Mutational analysis of a nanobody against an FMN-dependent NADH:quinone oxidoreductase

The nanobody covered a helix, the loop that follows it and the neighboring strands on its target, an FMN-dependent NADH:quinone oxidoreductase from Alphaproteobacteria. This surface combined charged side chains, small nonpolar ones and exposed backbone. All structures and binding outcomes were predictions drawn from modeled interfaces, not measurements.

Target sequence: MSTLLHISASSRTANSRSRRLGQRASERICAAHPALKLCRRDLTQPFLPHPDEAFVEASLRPALNRTADDRAALALSESLIAELEVSDLLVIDFPMYNFAVPSSLKAWLDLVLRPNRTFRVTAKGKIGALADRPAICIMAAGGRFDGPQAQPDFATPYLRHALQTIGIGSSQFFIFDRAGRAQHQETDRDFDRWIGGLLRTIRPGHAPLRQSLPSSEPH

Starting nanobody: QWQLVESGGGLVQAGGSLRLSCTASGFTSGLLLMGWYRQTAGNEREWVAFILSSGETIYADSVKGRFTISRDNAKNTVYLQMNSLKPEDTAVYYCAARDGYTRPGERSGTYWGQGTPVTVSS

Computed backbone of the complex, before any changes:
Amino acid sequence: MSTLLHISASSRTANSRSRRLGQRASERICAAHPALKLCRRDLTQPFLPHPDEAFVEASLRPALNRTADDRAALALSESLIAELEVSDLLVIDFPMYNFAVPSSLKAWLDLVLRPNRTFRVTAKGKIGALADRPAICIMAAGGRFDGPQAQPDFATPYLRHALQTIGIGSSQFFIFDRAGRAQHQETDRDFDRWIGGLLRTIRPGHAPLRQSLPSSEPH
Amino acid sequence: QWQLVESGGGLVQAGGSLRLSCTASGFTSGLLLMGWYRQTAGNEREWVAFILSSGETIYADSVKGRFTISRDNAKNTVYLQMNSLKPEDTAVYYCAARDGYTRPGERSGTYWGQGTPVTVSS
């Protein structure tokens, strides 16, 4: 079975440009891949908790030594990891807040990047435990990244690295600013060109969504 | 509970036209997108045309310029106007719909109509 996990992080639900393009991406992917199941994770409905002392201590304790209280403290993290583990494709839409990922997305990352669960530490560094899969990342920014008023982008390299840490190395980013309404049509055209190119590499009924037979419909 | 009711298929000569319709009812959440696929014997279903939640239409290259998808919101009905039909358009045409967003952690799939045969004779 093939699953798309669509994650949205904007605190604005009705008027979010990142959510709008994230929805557009998921619709186009699902149209091209009708066997794909859609799983939605809205990081603002409800907001995820920050890691607390109980979570941190439970996550660091070896799994064989965990108590019932430790397992309860990890239960939400395990459910989020399970959503990720069953997915074959990710769409992650978010705004850049204060040069970085928004706190809602950071909370999700804190709950899914778990030592000895989604990555292992070795003498040669961290090794991700998840199979690779495409991650389509859509970021809205308030300012430009080039020209005389350029702002730094700390969100893209951070998210790419975080995903790589758990084994997801196939991230692709569409980044756009919050220019005035006159630029909506150009942004949509650029986005459609970009996603159309990605969809050609993600064949209907094929990897990373598996070989064609399970996503083909034999009669 | 839910239904996708298709109509409008049949036999037509090459160069002719047909109009397919699909009426959706009984869906508890809003539909994410509606559209049409087609399937020939021994092959996978292929995408034909969709109306996205924004109202924008998208078409497969093989039908662009010949087929038009439209929606009547009052009737919750999607139409596929098929003009300049060719023998290679012969297929079973399926209406498809997808739910809007579901509860966190739930997975949703594609809802299919029963299929409407279209035969284009040369």

Residues were numbered sequentially along each chain, not by an antibody scheme. In the starting model, CDR1 and CDR2 met the target helix around E27, and framework residues Y37 and W112 lay against target P34. CDR3 ran along the target's loop and strand, where binder S108 paired backbone to backbone with target L38. Each variant was made from the best design so far, the incumbent, and compared with it.

R103W placed tryptophan at a CDR3 position where arginine had made no lasting contact with the target. Its predicted binding outlook was negative. The new ring only grazed target R40, and binder E56 no longer lay near the like-charged target D192. Neither change clearly explained the decline.

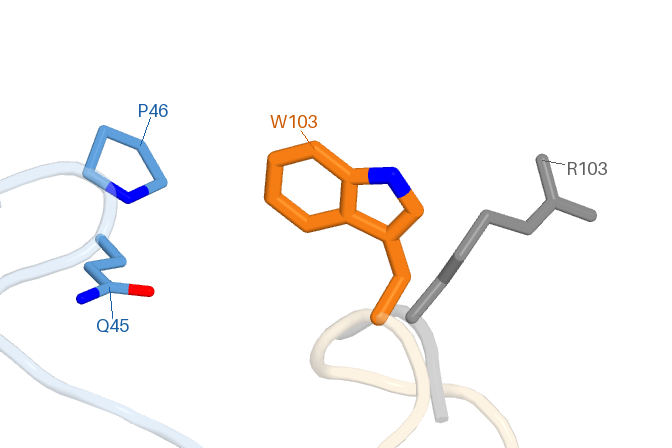
R103W is shown with the old side chain in gray, the new one in orange, and target Q45 and P46 in blue. Throughout, dashed lines are the polar contacts of just the one model drawn; the discussion ignores those that don't recur across predictions.

L33R changed a CDR1 leucine that rested against target E27. With this mutation, the modeled hold on the target loosened sharply, and no reliable binding geometry emerged. Although arginine can pair with glutamate, the position probably depended more on compact nonpolar packing than on complementary charge.

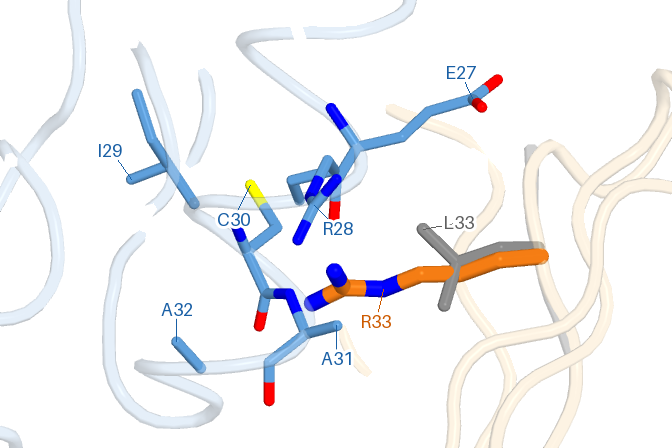
L33R is overlaid on the earlier design's pose, with target residues E27 through A32.

S53G removed the side chain of a CDR2 serine that hydrogen-bonded to target E27 through both its hydroxyl and its backbone. The interaction was predicted to be far weaker than the incumbent's, and the nanobody could not be placed with confidence. Loss of the hydroxyl, perhaps with added loop flexibility, was the likely cause.

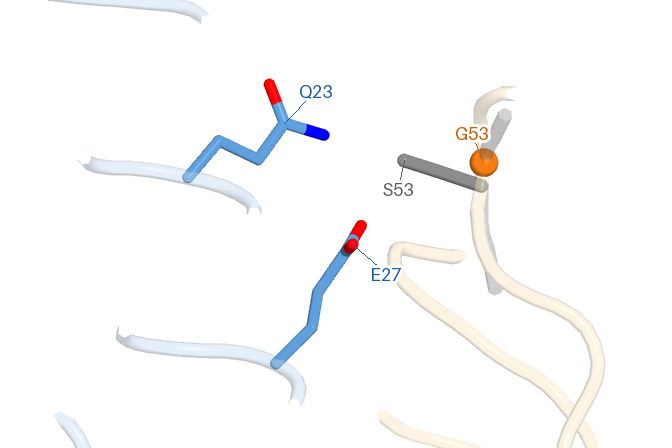
S53G is shown with target Q23 and E27.

S53R exchanged the same serine, and its hydroxyl bond to target E27, for a long cationic side chain. In the model, this seemed to strongly disfavor complex formation. The pose was too uncertain to assign contacts, but arginine may have been unable to fit where serine had approached the glutamate so closely.

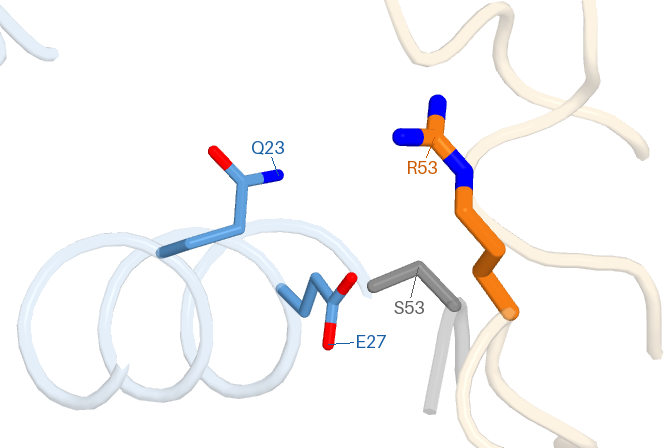
S53R is shown beside target Q23 and E27.

P104V altered a CDR3 proline that lightly brushed target R40, R41, Q45 and E83. Predicted recognition of the target was much poorer than in the incumbent, with no dependable pose. Such light contacts did not explain so large a loss, although the β-branched valine may have distorted the loop.

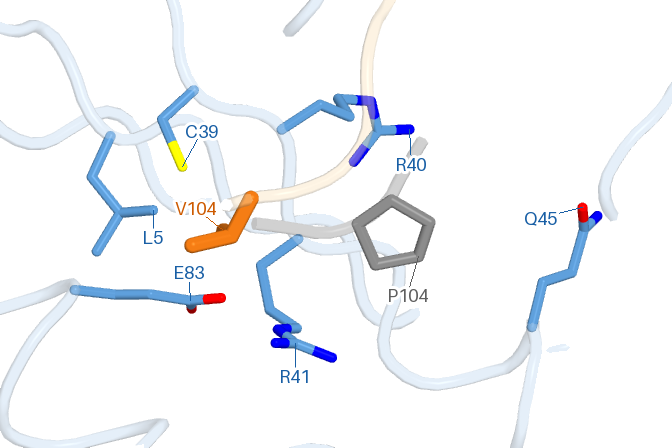
P104V is overlaid on the earlier design's pose, near target R40, R41, Q45 and E83.

E106D shortened a CDR3 glutamate that made marginal contact with target L38, C39 and R40. The computed binding outlook was strongly negative, and the bound arrangement was left unresolved. Because the charge was preserved, side-chain reach or backbone preference probably mattered, though the contacts offered little explanation.

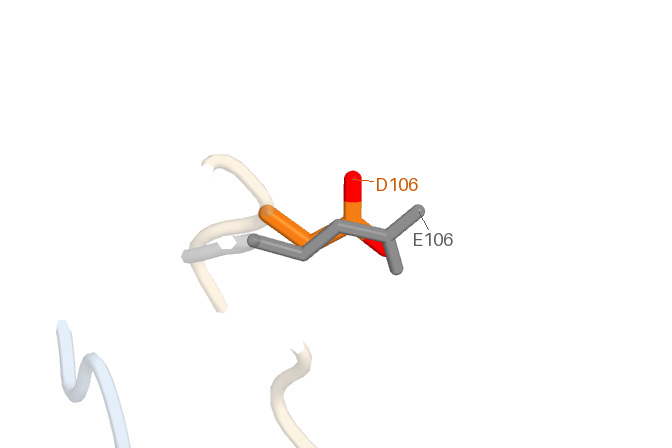
E106D is shown with no target residue close enough to be drawn.

S53N put an amide in place of the CDR2 hydroxyl that bonded to target E27. The nanobody's hold was predicted to loosen greatly, and the model gave no trustworthy placement. Taken with glycine and arginine, asparagine suggested that this site needed both serine's small size and its hydrogen-bond geometry.

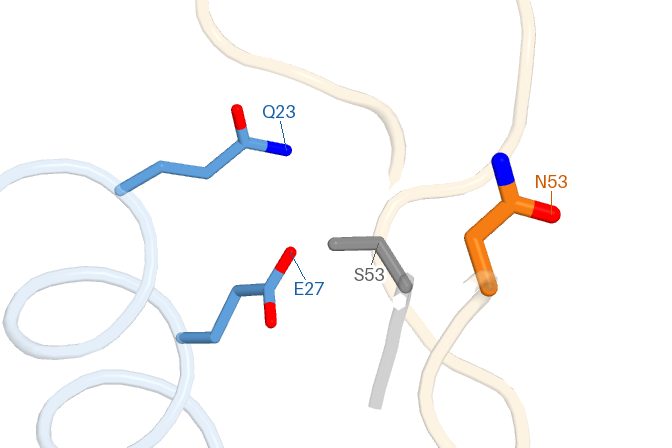
S53N is overlaid on the earlier design's pose, with target Q23 and E27.

E56Y replaced a CDR2 glutamate that formed a salt bridge with target R24 while lying close to target D192. The computed interaction was much weaker than the incumbent's, and no new contacts could be reliably identified. Losing the salt bridge apparently cost more than was gained by removing any repulsion from the aspartate.

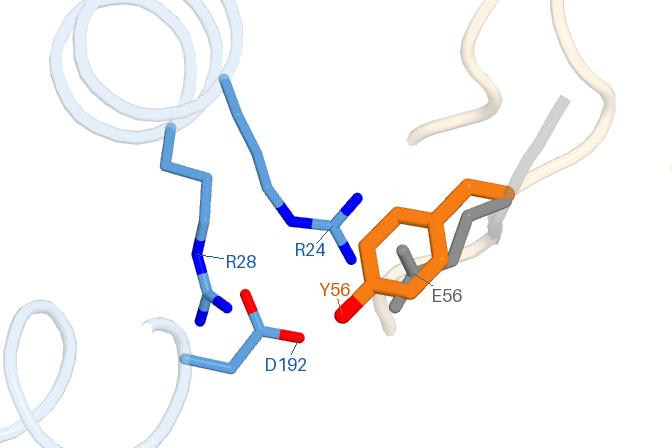
E56Y is overlaid on the earlier design's pose, with target R24, R28 and D192.

L32K introduced lysine where a CDR1 leucine lay against target Q23 and E27. Relative to the incumbent, it seemed to disfavor modeled complex formation. The lysine made no persistent contact with the target, so the mutation probably gave up packing on the helix without gaining a salt bridge.

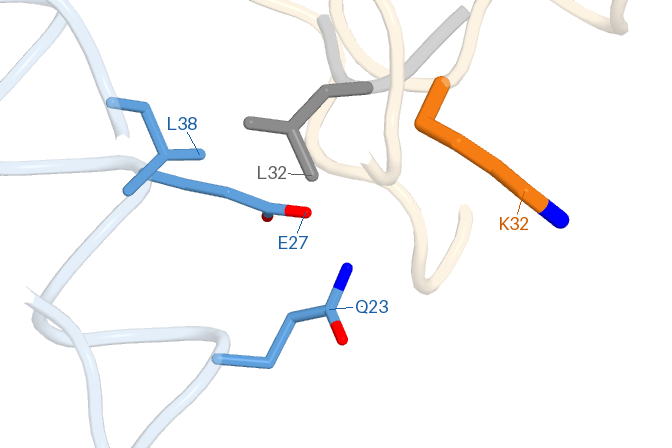
L32K is shown with target Q23, E27 and L38.

T110M changed a CDR3 threonine that hydrogen-bonded to the backbone of target P34. Recognition was predicted to be far poorer in this variant, and its position on the target was uncertain. Methionine has no hydroxyl to donate to a backbone carbonyl, and its length may also have crowded the target loop.

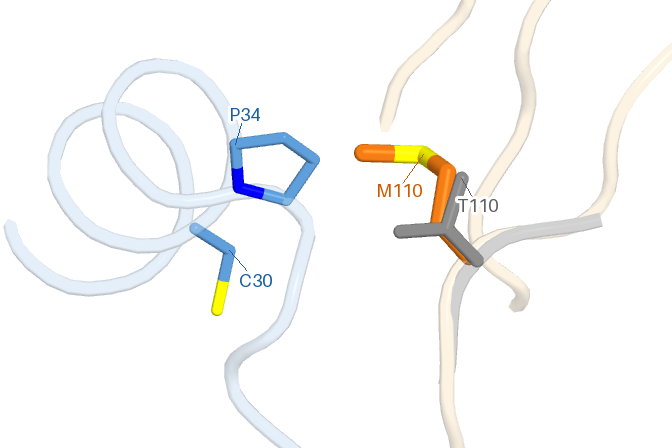
T110M is shown with target C30 and P34.

L33E substituted glutamate for the CDR1 leucine that sat against target E27. The predicted binding outlook was markedly negative, and no credible pose was obtained. Repulsion between the two glutamates may have contributed, but the similar result with arginine pointed to lost nonpolar packing as the shared cause.

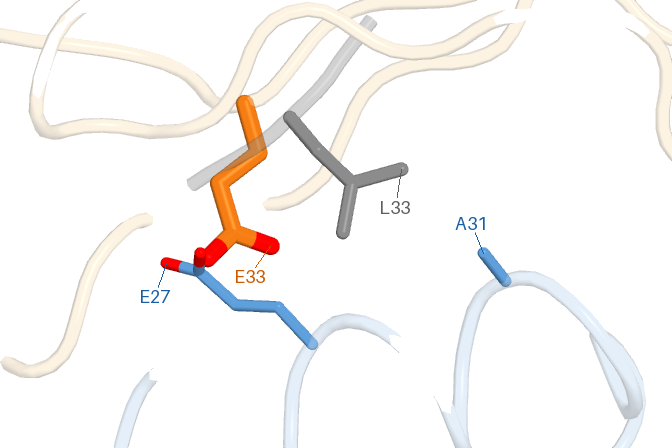
L33E is shown with target E27 and A31.

T57L changed a CDR2 threonine that had no sustained contact with the target. The modeled hold tightened, and this variant replaced the starting design as the incumbent. Leucine made no sustained contact either, and binder L52 lost its packing against target E27. The contacts therefore did not explain the gain, which may have arisen indirectly through the conformation of CDR2.

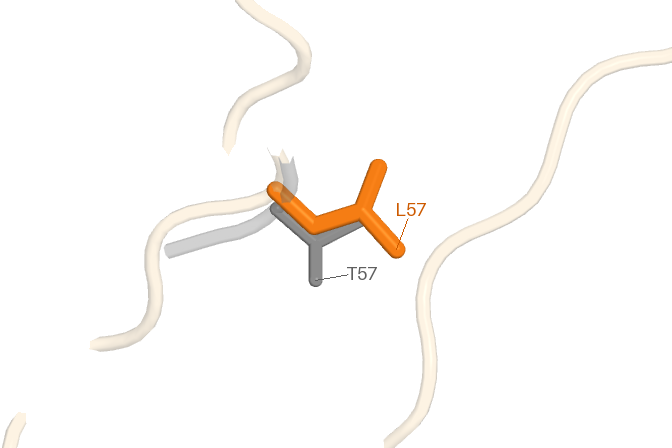
T57L is shown with no target residue near enough to appear.

R103W was then tested on the T57L background, where the arginine again lacked a stable target partner. The predicted interaction was weaker than the incumbent's. Tryptophan found no partner of its own, and a backbone-to-backbone hydrogen bond between binder G105 and target R40 disappeared. On both backgrounds, the bulky ring may have disturbed how CDR3 lay along the target strand.

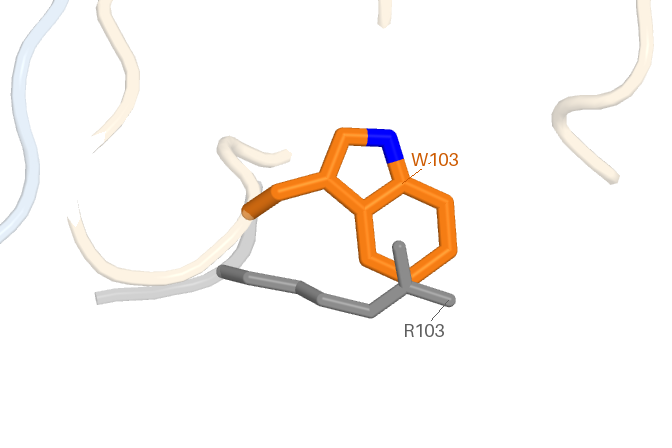
R103W is shown with no target residue within drawing range.

P104N, also made on the T57L background, replaced the CDR3 proline, which now only skimmed target R40 and Q45. In the model, it seemed to favor complex formation, and T57L/P104N became the incumbent. The asparagine packed against target R41 and D42 and hydrogen-bonded to the backbone of target D42 and Q45. Its amide probably supplied the polar partner that this exposed backbone could not find in proline or valine.

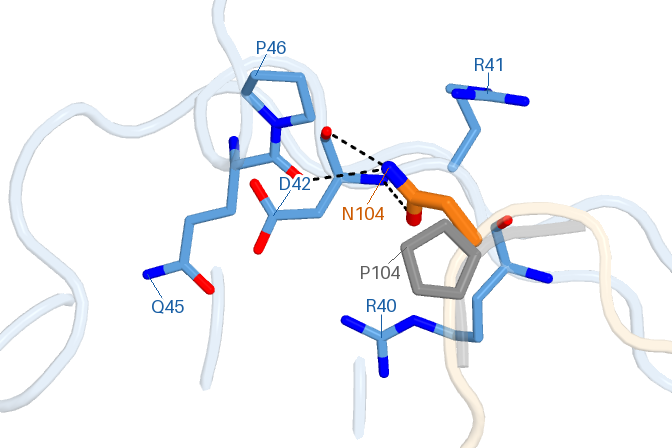
P104N is shown with target R40, R41, D42, Q45 and P46.

S54D added a negative charge at a CDR2 serine that made only glancing contact with target R24. Predicted recognition was about equal to that of the incumbent, and the mutation was not retained. The aspartate did form a salt bridge with target R24. That arginine already paired with binder E56, however, so a second bridge may have done little more than repay the cost of desolvating the new charge.

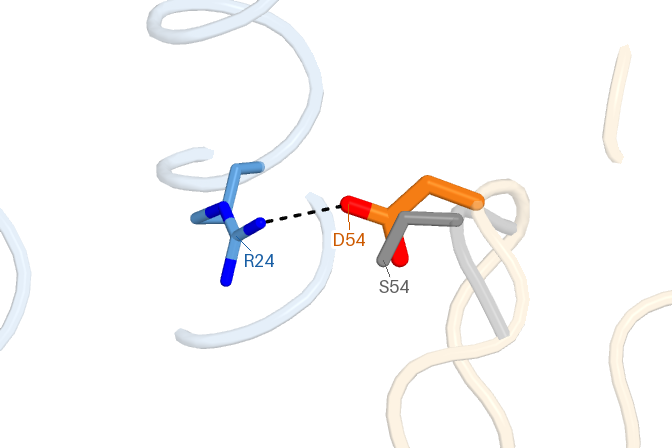
S54D is shown with target R24.

The best design overall was T57L/P104N. It was predicted to bind far better than the starting nanobody, and its interface was modeled with confidence. That model showed the new N104 contacts, and binder L52 once again rested against target E27.

Final nanobody: QWQLVESGGGLVQAGGSLRLSCTASGFTSGLLLMGWYRQTAGNEREWVAFILSSGELIYADSVKGRFTISRDNAKNTVYLQMNSLKPEDTAVYYCAARDGYTRNGERSGTYWGQGTPVTVSS

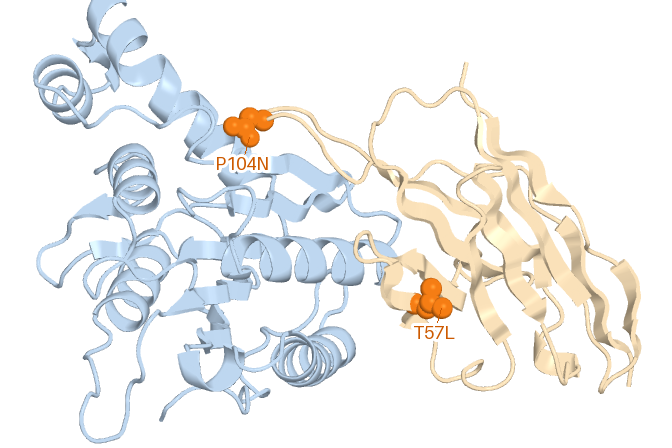
The final complex is shown with the target in pale blue, the binder in pale orange and the T57L/P104N side chains as orange spheres.

Taken together, the predictions favored a binder that met the target helix with nonpolar packing and closely fitted polar contacts. Around target E27, this meant leucines at binder positions 32 and 33 and a small hydroxyl at 53, with an acidic residue at 56 to pair with target R24. Along the target's loops and strand, they favored hydrogen bonds to backbone, from asparagine at binder position 104 and threonine at 110. Leucine at 57 was preferred without any steady target contact. Binder Y37, F50 and W112 supplied aromatic packing around target A31 and P34, and binder R98, R107 and S108 added hydrogen bonds, although none of these was mutated.

The predictions argued against charged replacements for the CDR1 leucines, even ones complementary to target E27, and against shrinking or enlarging binder S53 or giving up the polar groups of E56 and T110. They also disfavored tryptophan at 103, valine at 104 and aspartate at 106, all CDR3 positions that had touched the target lightly or not at all.